Mutating an antibody Fv against a Sinomicrobium DUF7793 protein

The target was a DUF7793 domain-containing protein from Sinomicrobium, possibly a single domain of it: MNTVTACIENSMAYFWISEGILYVKYKAGTFLGLDNARELTAERLRLQREKPYPVFVDMRKVKNIDRAARCYFAREGSILISAMAIYTPSPQTKAIADFYLLTNIPVVPTQLFENKHSAINYLKSFLQPGY

The starting Fv, numbered sequentially along each chain: VH: DVQLQESGPSLVKPSQTLSLTCSVTGDSILDVMWSWIRKFPGNRLEYMGYVLGDEPMPYNPSLKSRISITRDTSKNQYYLDLNSVTTEDTATYYCANREDNYWGQGTLVTVSA VL: DIVLTQSPATLSVTPGNSVSLSCRASQSIGNRLHWYQQKSHESPRLLIKYTSRLESGIPSRFRGRGRGTRFRLSINSVETEDFGMYFCQQNRGLYYTFGGGTKLEIK

Folding the sequences together gives this model.
Amino acid sequence: MNTVTACIENSMAYFWISEGILYVKYKAGTFLGLDNARELTAERLRLQREKPYPVFVDMRKVKNIDRAARCYFAREGSILISAMAIYTPSPQTKAIADFYLLTNIPVVPTQLFENKHSAINYLKSFLQPGY
Amino acid sequence: DVQLQESGPSLVKPSQTLSLTCSVTGDSILDVMWSWIRKFPGNRLEYMGYVLGDEPMPYNPSLKSRISITRDTSKNQYYLDLNSVTTEDTATYYCANREDNYWGQGTLVTVSA
Amino acid sequence: DIVLTQSPATLSVTPGNSVSLSCRASQSIGNRLHWYQQKSHESPRLLIKYTSRLESGIPSRFRGRGRGTRFRLSINSVETEDFGMYFCQQNRGLYYTFGGGTKLEIK
């Protein structure tokens, strides 16, 4: 079973760390603009306490993300992310994630997954020894 | 509309396990935060713990070794097990979705010899 | 652990008058403070989340404000249906906690 070592939330998402992977799960109906993206990044960094992590992002409930937020997440918003797995089996949010990957070209290794187990296995290849 | 209903015994003996069920209708328990909260005599509220999707989240530290919160998505139910109860565990137990103001009616559990 | 201290413990008011209830946190919790009402023989009801965000269906006479460690719930022109217990709750830390409550009762 998973052991959660830290957890926080704000009005837009849940954040937690389990077995060396940082999870972000967006709440229902979330719309992402630049200010929201900055706030989400600040919350993630607070949880990370200056340590890099591979990040699992559950996008299933995101309604939209504007261009400014995508640009931010692909660059400045990737600080202390060693790799990202975007999880969404939903066709609507999959299209959003595909567009992000194609057009914004994130600076960290990033892949899209429809299967949670596959996403976690991808991220495990970026874990530090002993985590 | 979403409805939550607690069920289980109203009387439990000391040292036994208190086991409660929260049945949810009108929405799926997947990917939503579902929690257990109790109200002691004297109106003090205590947050016991929650589940988020299929992940067990950290429990209240005062209960850590005694509490387990689990779920069965096929039945759309989640559960509370509290081990080794004492009379100090007498309380009204609520299940709740804290994001969307949905609460069960509460069930009084008395721990008495 | 983050301790929430509510004051006063009991507040007596004549309907039509306004009141203000206090909640103080033992450390800064940003805006992560929520208010609940519980009337006799009812389940708790969320009034305000994240300090000042009024929940749907809650009368506009309820208003929350504050930041950091000091928070207040105001009820303008108290109505007879407003009597009961009021609790603050925080979700800043790993473990959520409630305040001890304020009983609002008829004078």

All structures and effects on binding here came from a prediction model, so they are presumably sensible estimates, but none was measured.

The first variant was heavy-chain p.Glu99Phe, in CDR-H3, where the glutamate hydrogen-bonded to and rested against target Tyr14. Computed binding went down, and the starting design remained the current lead. The model could not place the variant reliably, perhaps because a bulky nonpolar ring cannot replace that hydrogen bond.

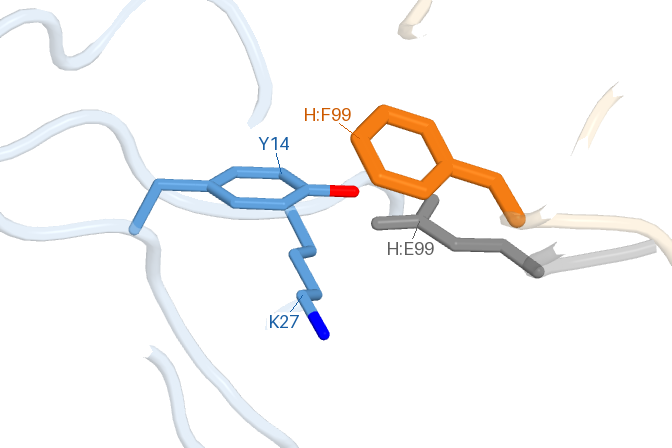
Heavy-chain p.Glu99Phe overlaid on the earlier pose near Tyr14 and Lys27, with the old side chain gray, the new one orange and target residues blue. Each close-up shows one of several predicted models, with close polar atoms joined by dashes; some don't hold up in repeat predictions, and the text doesn't count them.

Light-chain p.Tyr50Gln changed a CDR-L2 tyrosine that hydrogen-bonded to target Glu9 and the Asn10 backbone while lying against Asn10 and Ser11. This lowered computed binding. No dependable pose emerged, suggesting that a flexible amide was a poor substitute for a hydroxyl held on a flat ring.

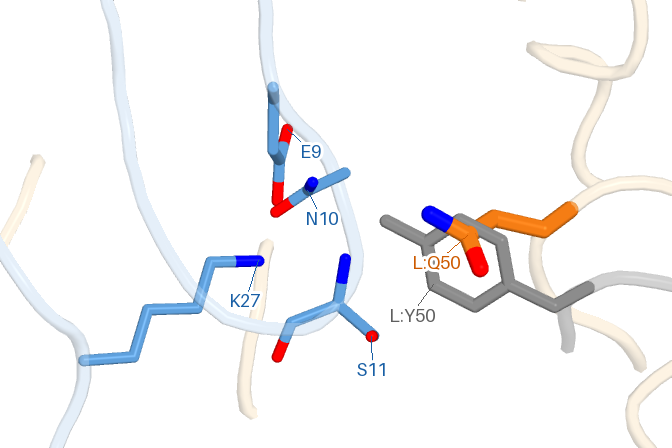
Light-chain p.Tyr50Gln with target Glu9, Asn10, Ser11 and Lys27.

In CDR-L3, light-chain p.Arg92Tyr replaced an arginine that sat near the similarly charged target Arg46. Computed binding went up, making this the current lead. The tyrosine packed against Arg46 and hydrogen-bonded to it through the backbone, probably turning repulsion into useful contact. Heavy-chain Met57 also gained contact with target Cys7.

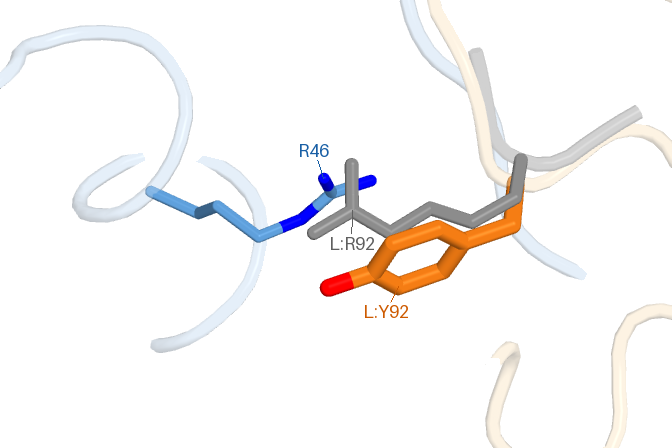
Light-chain p.Arg92Tyr with target Arg46.

Next came heavy-chain p.Gly53Glu, at a CDR-H2 position with no lasting target contact. Computed binding rose, and the mutation was carried forward. The glutamate formed salt bridges with target Lys25, Arg60 and Lys116, which apparently outweighed both its closeness to target Asp58 and the loss of light-chain Tyr92's backbone hydrogen bond.

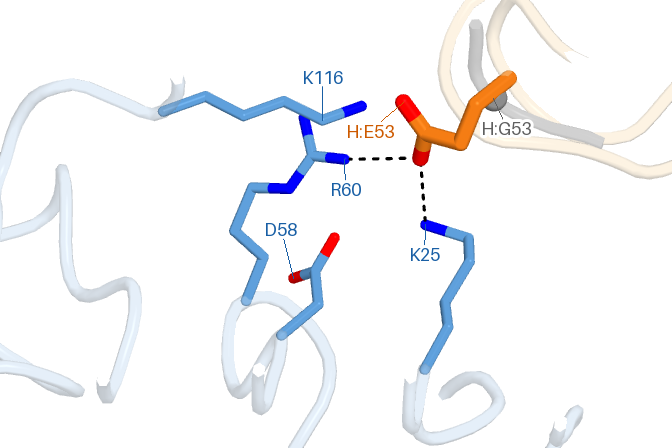
Heavy-chain p.Gly53Glu with target Lys25, Asp58, Arg60 and Lys116.

Heavy-chain p.Asp31Glu/p.Glu53Gly was combined with light-chain p.Arg32Asn. Asp31, in CDR-H1, paired with target Arg60, and Glu53 with the basic patch just described. Arg32, in CDR-L1, bonded to the target's Glu9 backbone, touched Asn10 and paired with Glu43. Computed binding fell. Glu31 kept the Arg60 bridge and Asn32 the backbone bond, but the salt bridges from positions 53 and 32 vanished, a plausible cause that could not be pinned on one mutation.

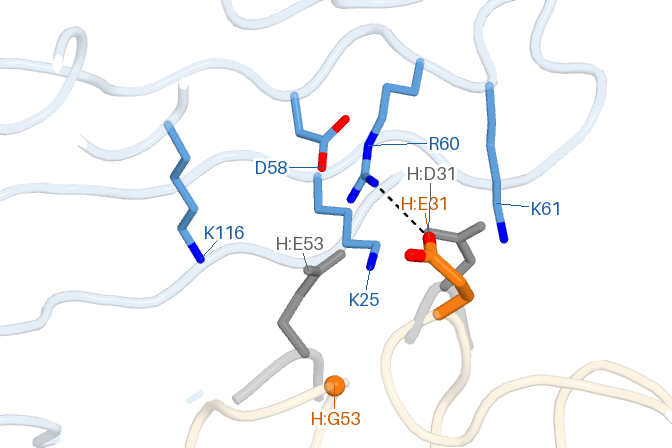
Heavy-chain p.Asp31Glu/p.Glu53Gly with target Lys25, Asp58, Arg60, Lys61 and Lys116.

Heavy-chain p.Pro56Val altered a CDR-H2 proline that only grazed target Val4. Computed binding was essentially unchanged, so the proline stayed. Valine reached target Met1, but a contact at the possibly mobile chain end seemed to add little.

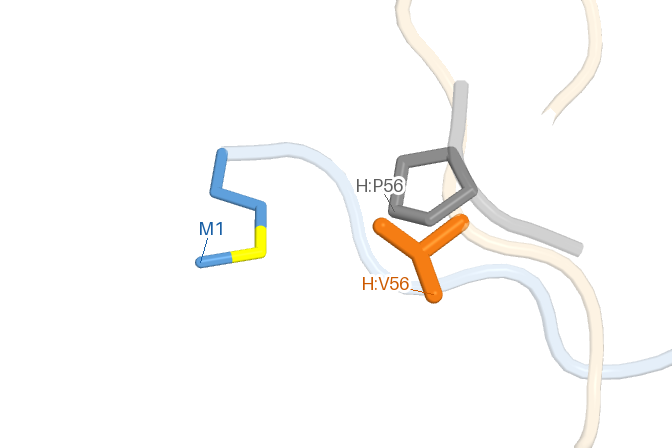
Heavy-chain p.Pro56Val with target Met1.

Next door, heavy-chain p.Met57Ile replaced a methionine nestled against target Val4, Cys7 and Trp16. The result was a drop in computed binding. Isoleucine held no stable contact, and heavy-chain Pro58 lost Val4 too. The shorter, branched side chain probably lacked methionine's reach.

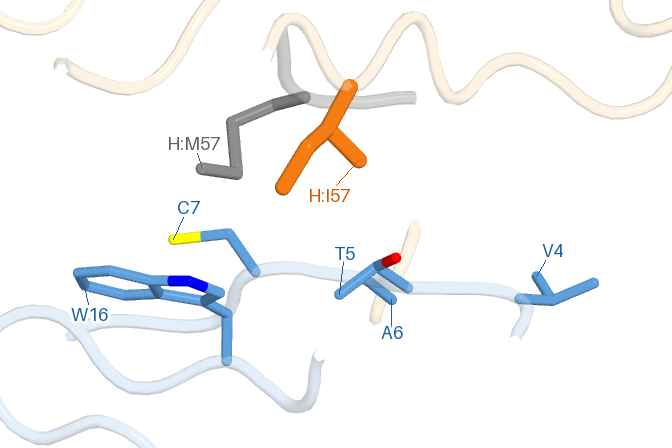
Heavy-chain p.Met57Ile with target Val4, Thr5, Ala6, Cys7 and Trp16.

Light-chain p.Tyr50Phe removed the hydroxyl from a tyrosine that now hydrogen-bonded to target Glu9, Lys27 and the Asn10 backbone, and packed against Asn10 and Ser11. Computed binding went down. Phenylalanine lay against Glu9, Asn10 and Ser11 without those bonds. Taken with the glutamine variant, this suggested that the polar site needed both ring and hydroxyl.

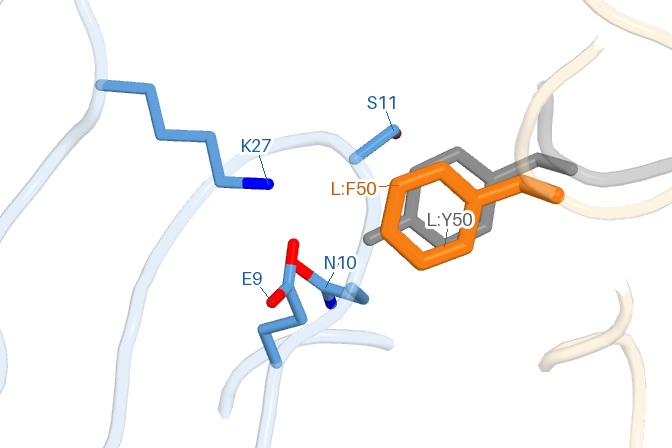
Light-chain p.Tyr50Phe with target Glu9, Asn10, Ser11 and Lys27.

Heavy-chain p.Glu53Leu was tried with light-chain p.Arg32Asp/p.Gly93Ser. Glu53 bridged to target Lys25, Arg60 and Lys116, Arg32 bridged to target Glu43, and Gly93 had no regular partner. Computed binding fell sharply, and the model found no convincing arrangement. Stripping charge from the basic patch's partner while putting an acid near target Glu9 and Glu43 could explain it, though the effects were not separated.

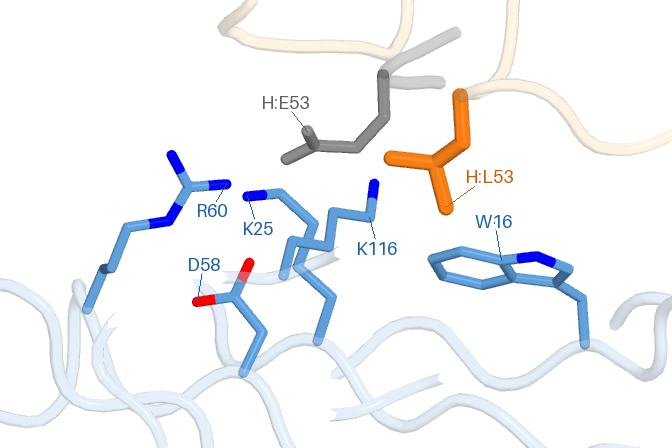
Heavy-chain p.Glu53Leu overlaid on the earlier pose, with target Trp16, Lys25, Asp58, Arg60 and Lys116.

Another variant joined heavy-chain p.Asn101Gly to light-chain p.Asn91Ser/p.Leu94Pro. Asn101, in CDR-H3, made no consistent contact. In CDR-L3, Asn91 hydrogen-bonded to target Glu9 and Leu94 touched target Ala6. Computed binding went up, and all three mutations entered the current lead. Ser91 kept the Glu9 bond, Pro94 brushed target Cys7, and Gly101 stayed clear. Light-chain Tyr50 gained packing against Glu9 while light-chain Tyr96 lost its bond to it. These contacts did not clearly explain the gain or single out a mutation.

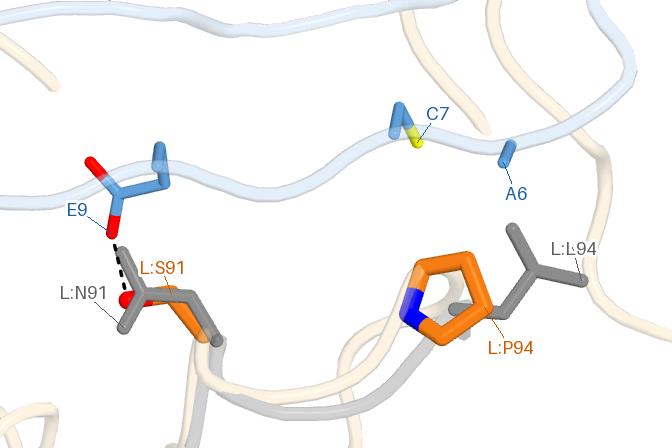
Light-chain p.Asn91Ser/p.Leu94Pro with target Ala6, Cys7 and Glu9.

Light-chain p.Arg53Gly removed a CDR-L2 side chain that just skimmed target Ser11. Computed binding declined. Glycine made no stable contact, while heavy-chain Asp31 lost its bridge to target Lys25 and heavy-chain Glu55 lost target Thr3 and Val4. The cause may have been indirect, such as a looser loop shifting the pose.

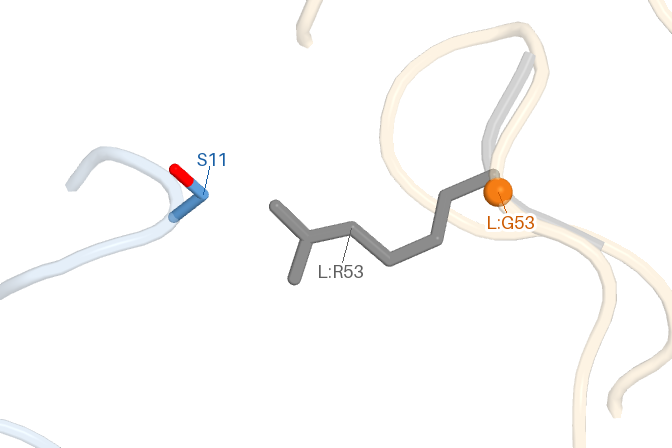
Light-chain p.Arg53Gly with target Ser11.

Light-chain p.Tyr92Arg restored the original residue in place of a tyrosine that packed against and hydrogen-bonded to target Arg46. Down went computed binding. The arginine only grazed target Ile8, supporting the idea that Arg46 was better served by a neutral aromatic neighbor.

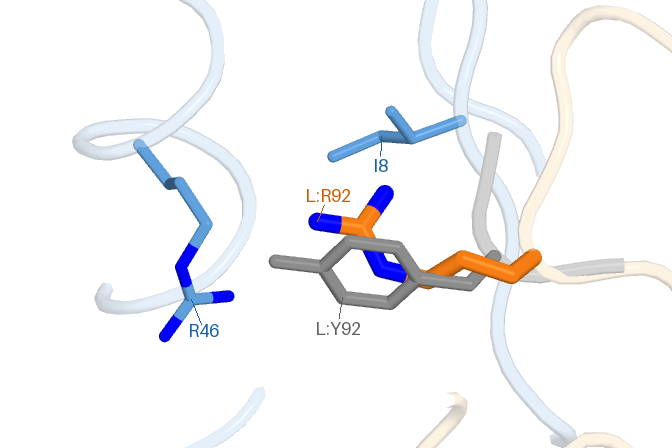
Light-chain p.Tyr92Arg with target Ile8 and Arg46.

Heavy-chain p.Asp31Ser/p.Tyr59Pro came with light-chain p.Tyr92Asp. Asp31 bridged to target Lys25 and Arg60 and made a backbone bond with Lys61, Tyr59 brushed target Asn2, and Tyr92 held target Arg46. The combination reduced computed binding. Ser31 had backbone bonds with Lys25 and Lys61 but no salt bridges, and neither Pro59 nor Asp92 held the target. Any of these losses may have mattered, and opposite charge alone did not engage Arg46.

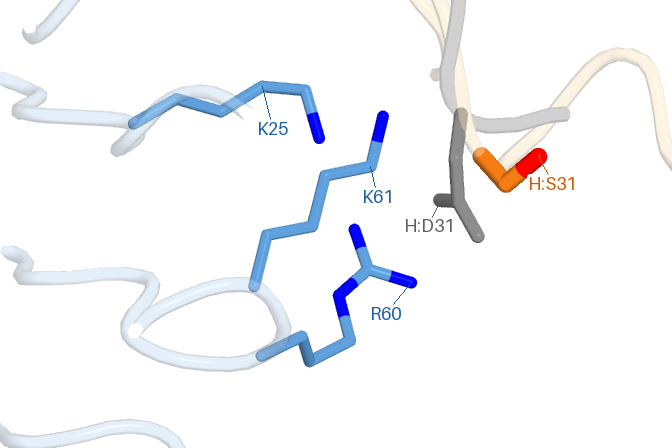
Heavy-chain p.Asp31Ser with target Lys25, Arg60 and Lys61.

Heavy-chain p.Leu52Phe enlarged a CDR-H2 residue seated against target Tyr14, Trp16 and Lys25. Computed binding went down. The ring kept those contacts and added target Cys7, but heavy-chain Glu53 lost its bridge to target Arg60, and heavy-chain Glu55 moved from target Thr3 and Val4 to Trp16 and Ser18. The extra bulk probably displaced the loop.

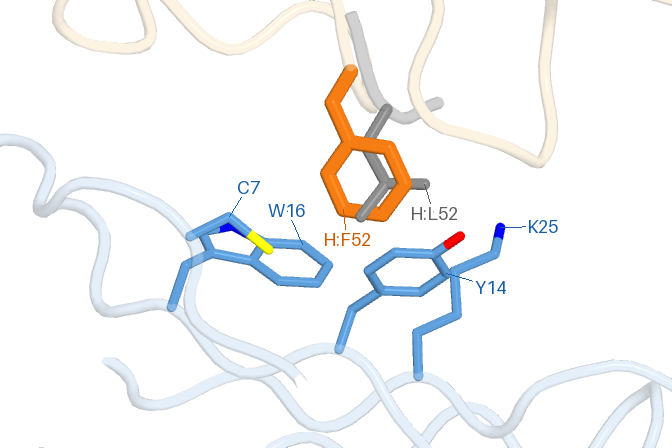
Heavy-chain p.Leu52Phe with target Cys7, Tyr14, Trp16 and Lys25.

Light-chain p.Arg32Asn was then tested alone. The arginine bonded to the target's Glu9 backbone, touched Asn10 and paired with Glu43, despite lying near Arg46. Computed binding dropped. Asparagine made only glancing contact with Glu9 and Asn10, presumably lacking the length and charge to engage Glu43.

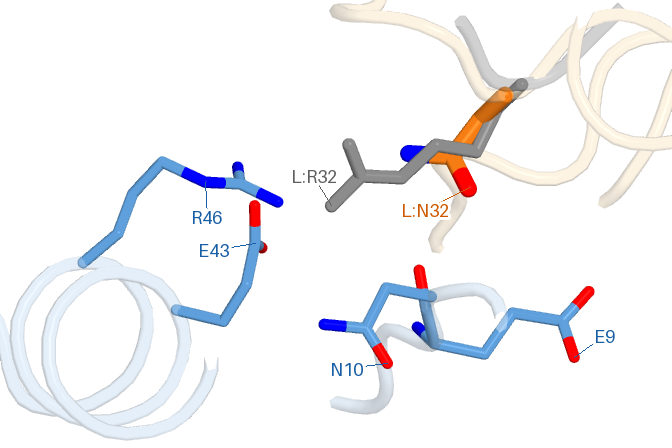
Light-chain p.Arg32Asn with target Glu9, Asn10, Glu43 and Arg46.

Light-chain p.Arg32Thr replaced the same arginine, with its links to target Glu9, Asn10 and Glu43. Here computed binding went down steeply. Threonine scarcely reached Glu9, and heavy-chain Asp31 lost its bridge to target Lys25. A short, branched side chain seemed even less able to span the gap.

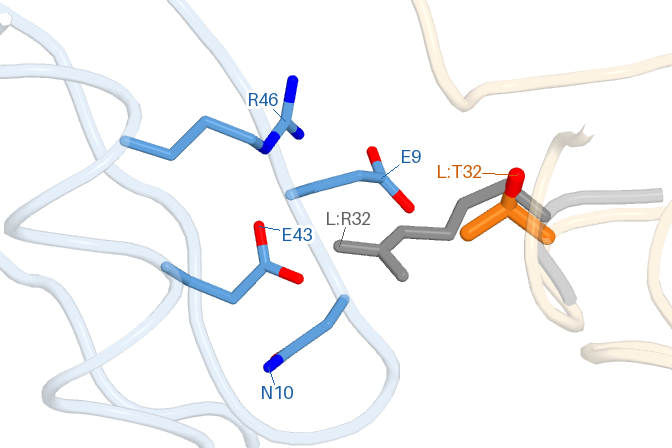
Light-chain p.Arg32Thr with target Glu9, Asn10, Glu43 and Arg46.

Heavy-chain p.Pro56Phe changed a proline that, in the current lead, packed against target Asn2 and bonded to it through the backbone. Computed binding decreased. Phenylalanine merely skimmed Asn2 and Val4, and heavy-chain Glu55 lost target Thr3 and Val4. Since valine had been tolerated in an earlier lead, the ring's size was a likelier problem than the loss of proline itself.

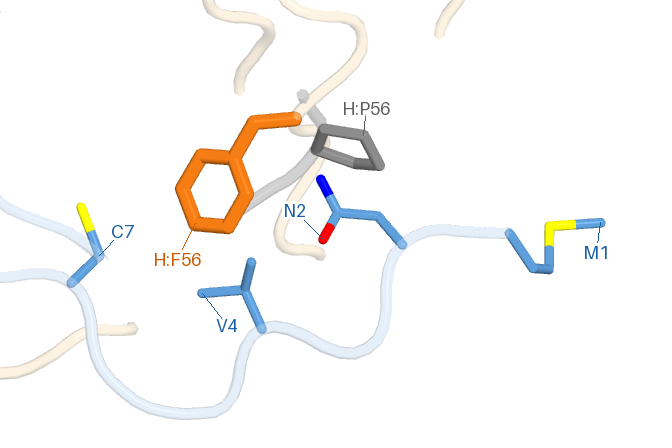
Heavy-chain p.Pro56Phe with target Met1, Asn2, Val4 and Cys7.

The best design overall carried heavy-chain p.Gly53Glu/p.Asn101Gly and light-chain p.Asn91Ser/p.Arg92Tyr/p.Leu94Pro. Its computed binding was far above that of the start, although the modelled interface was only moderately confident.

Its sequence was: VH: DVQLQESGPSLVKPSQTLSLTCSVTGDSILDVMWSWIRKFPGNRLEYMGYVLEDEPMPYNPSLKSRISITRDTSKNQYYLDLNSVTTEDTATYYCANREDGYWGQGTLVTVSA VL: DIVLTQSPATLSVTPGNSVSLSCRASQSIGNRLHWYQQKSHESPRLLIKYTSRLESGIPSRFRGRGRGTRFRLSINSVETEDFGMYFCQQSYGPYYTFGGGTKLEIK

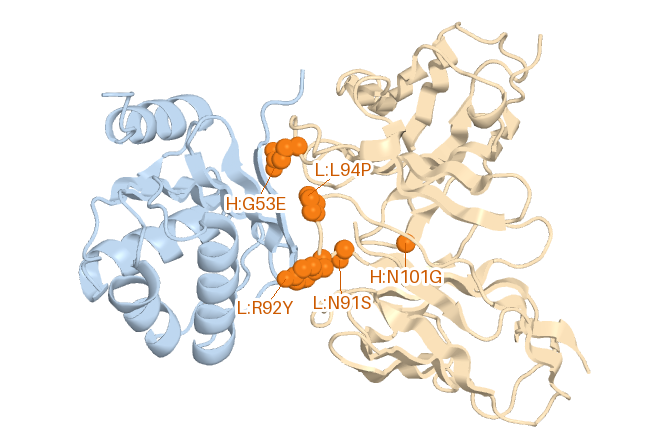
The final complex, with the target pale blue, the binder pale orange and side chains that differ from the start as orange spheres.

On the heavy chain, the predictions favored acids at 31 and 53 facing target Lys25 and Arg60, and glutamate at 99 bonding to target Tyr14. They preferred leucine at 52 against target Tyr14 and Trp16, and a long, flexible methionine at 57 against target Val4, Cys7 and Trp16.

On the light chain, they favored arginine at 32 for target Glu43, tyrosine at 50 for the target's Glu9 to Ser11 stretch, and tyrosine at 92 against target Arg46. Target Glu9 was a hub, also held by light-chain Ser91 and heavy-chain Arg98. The predictions argued against phenylalanine at heavy-chain 52, 56 or 99, isoleucine at heavy-chain 57, short side chains at light-chain 32, glycine at light-chain 53 and arginine at light-chain 92.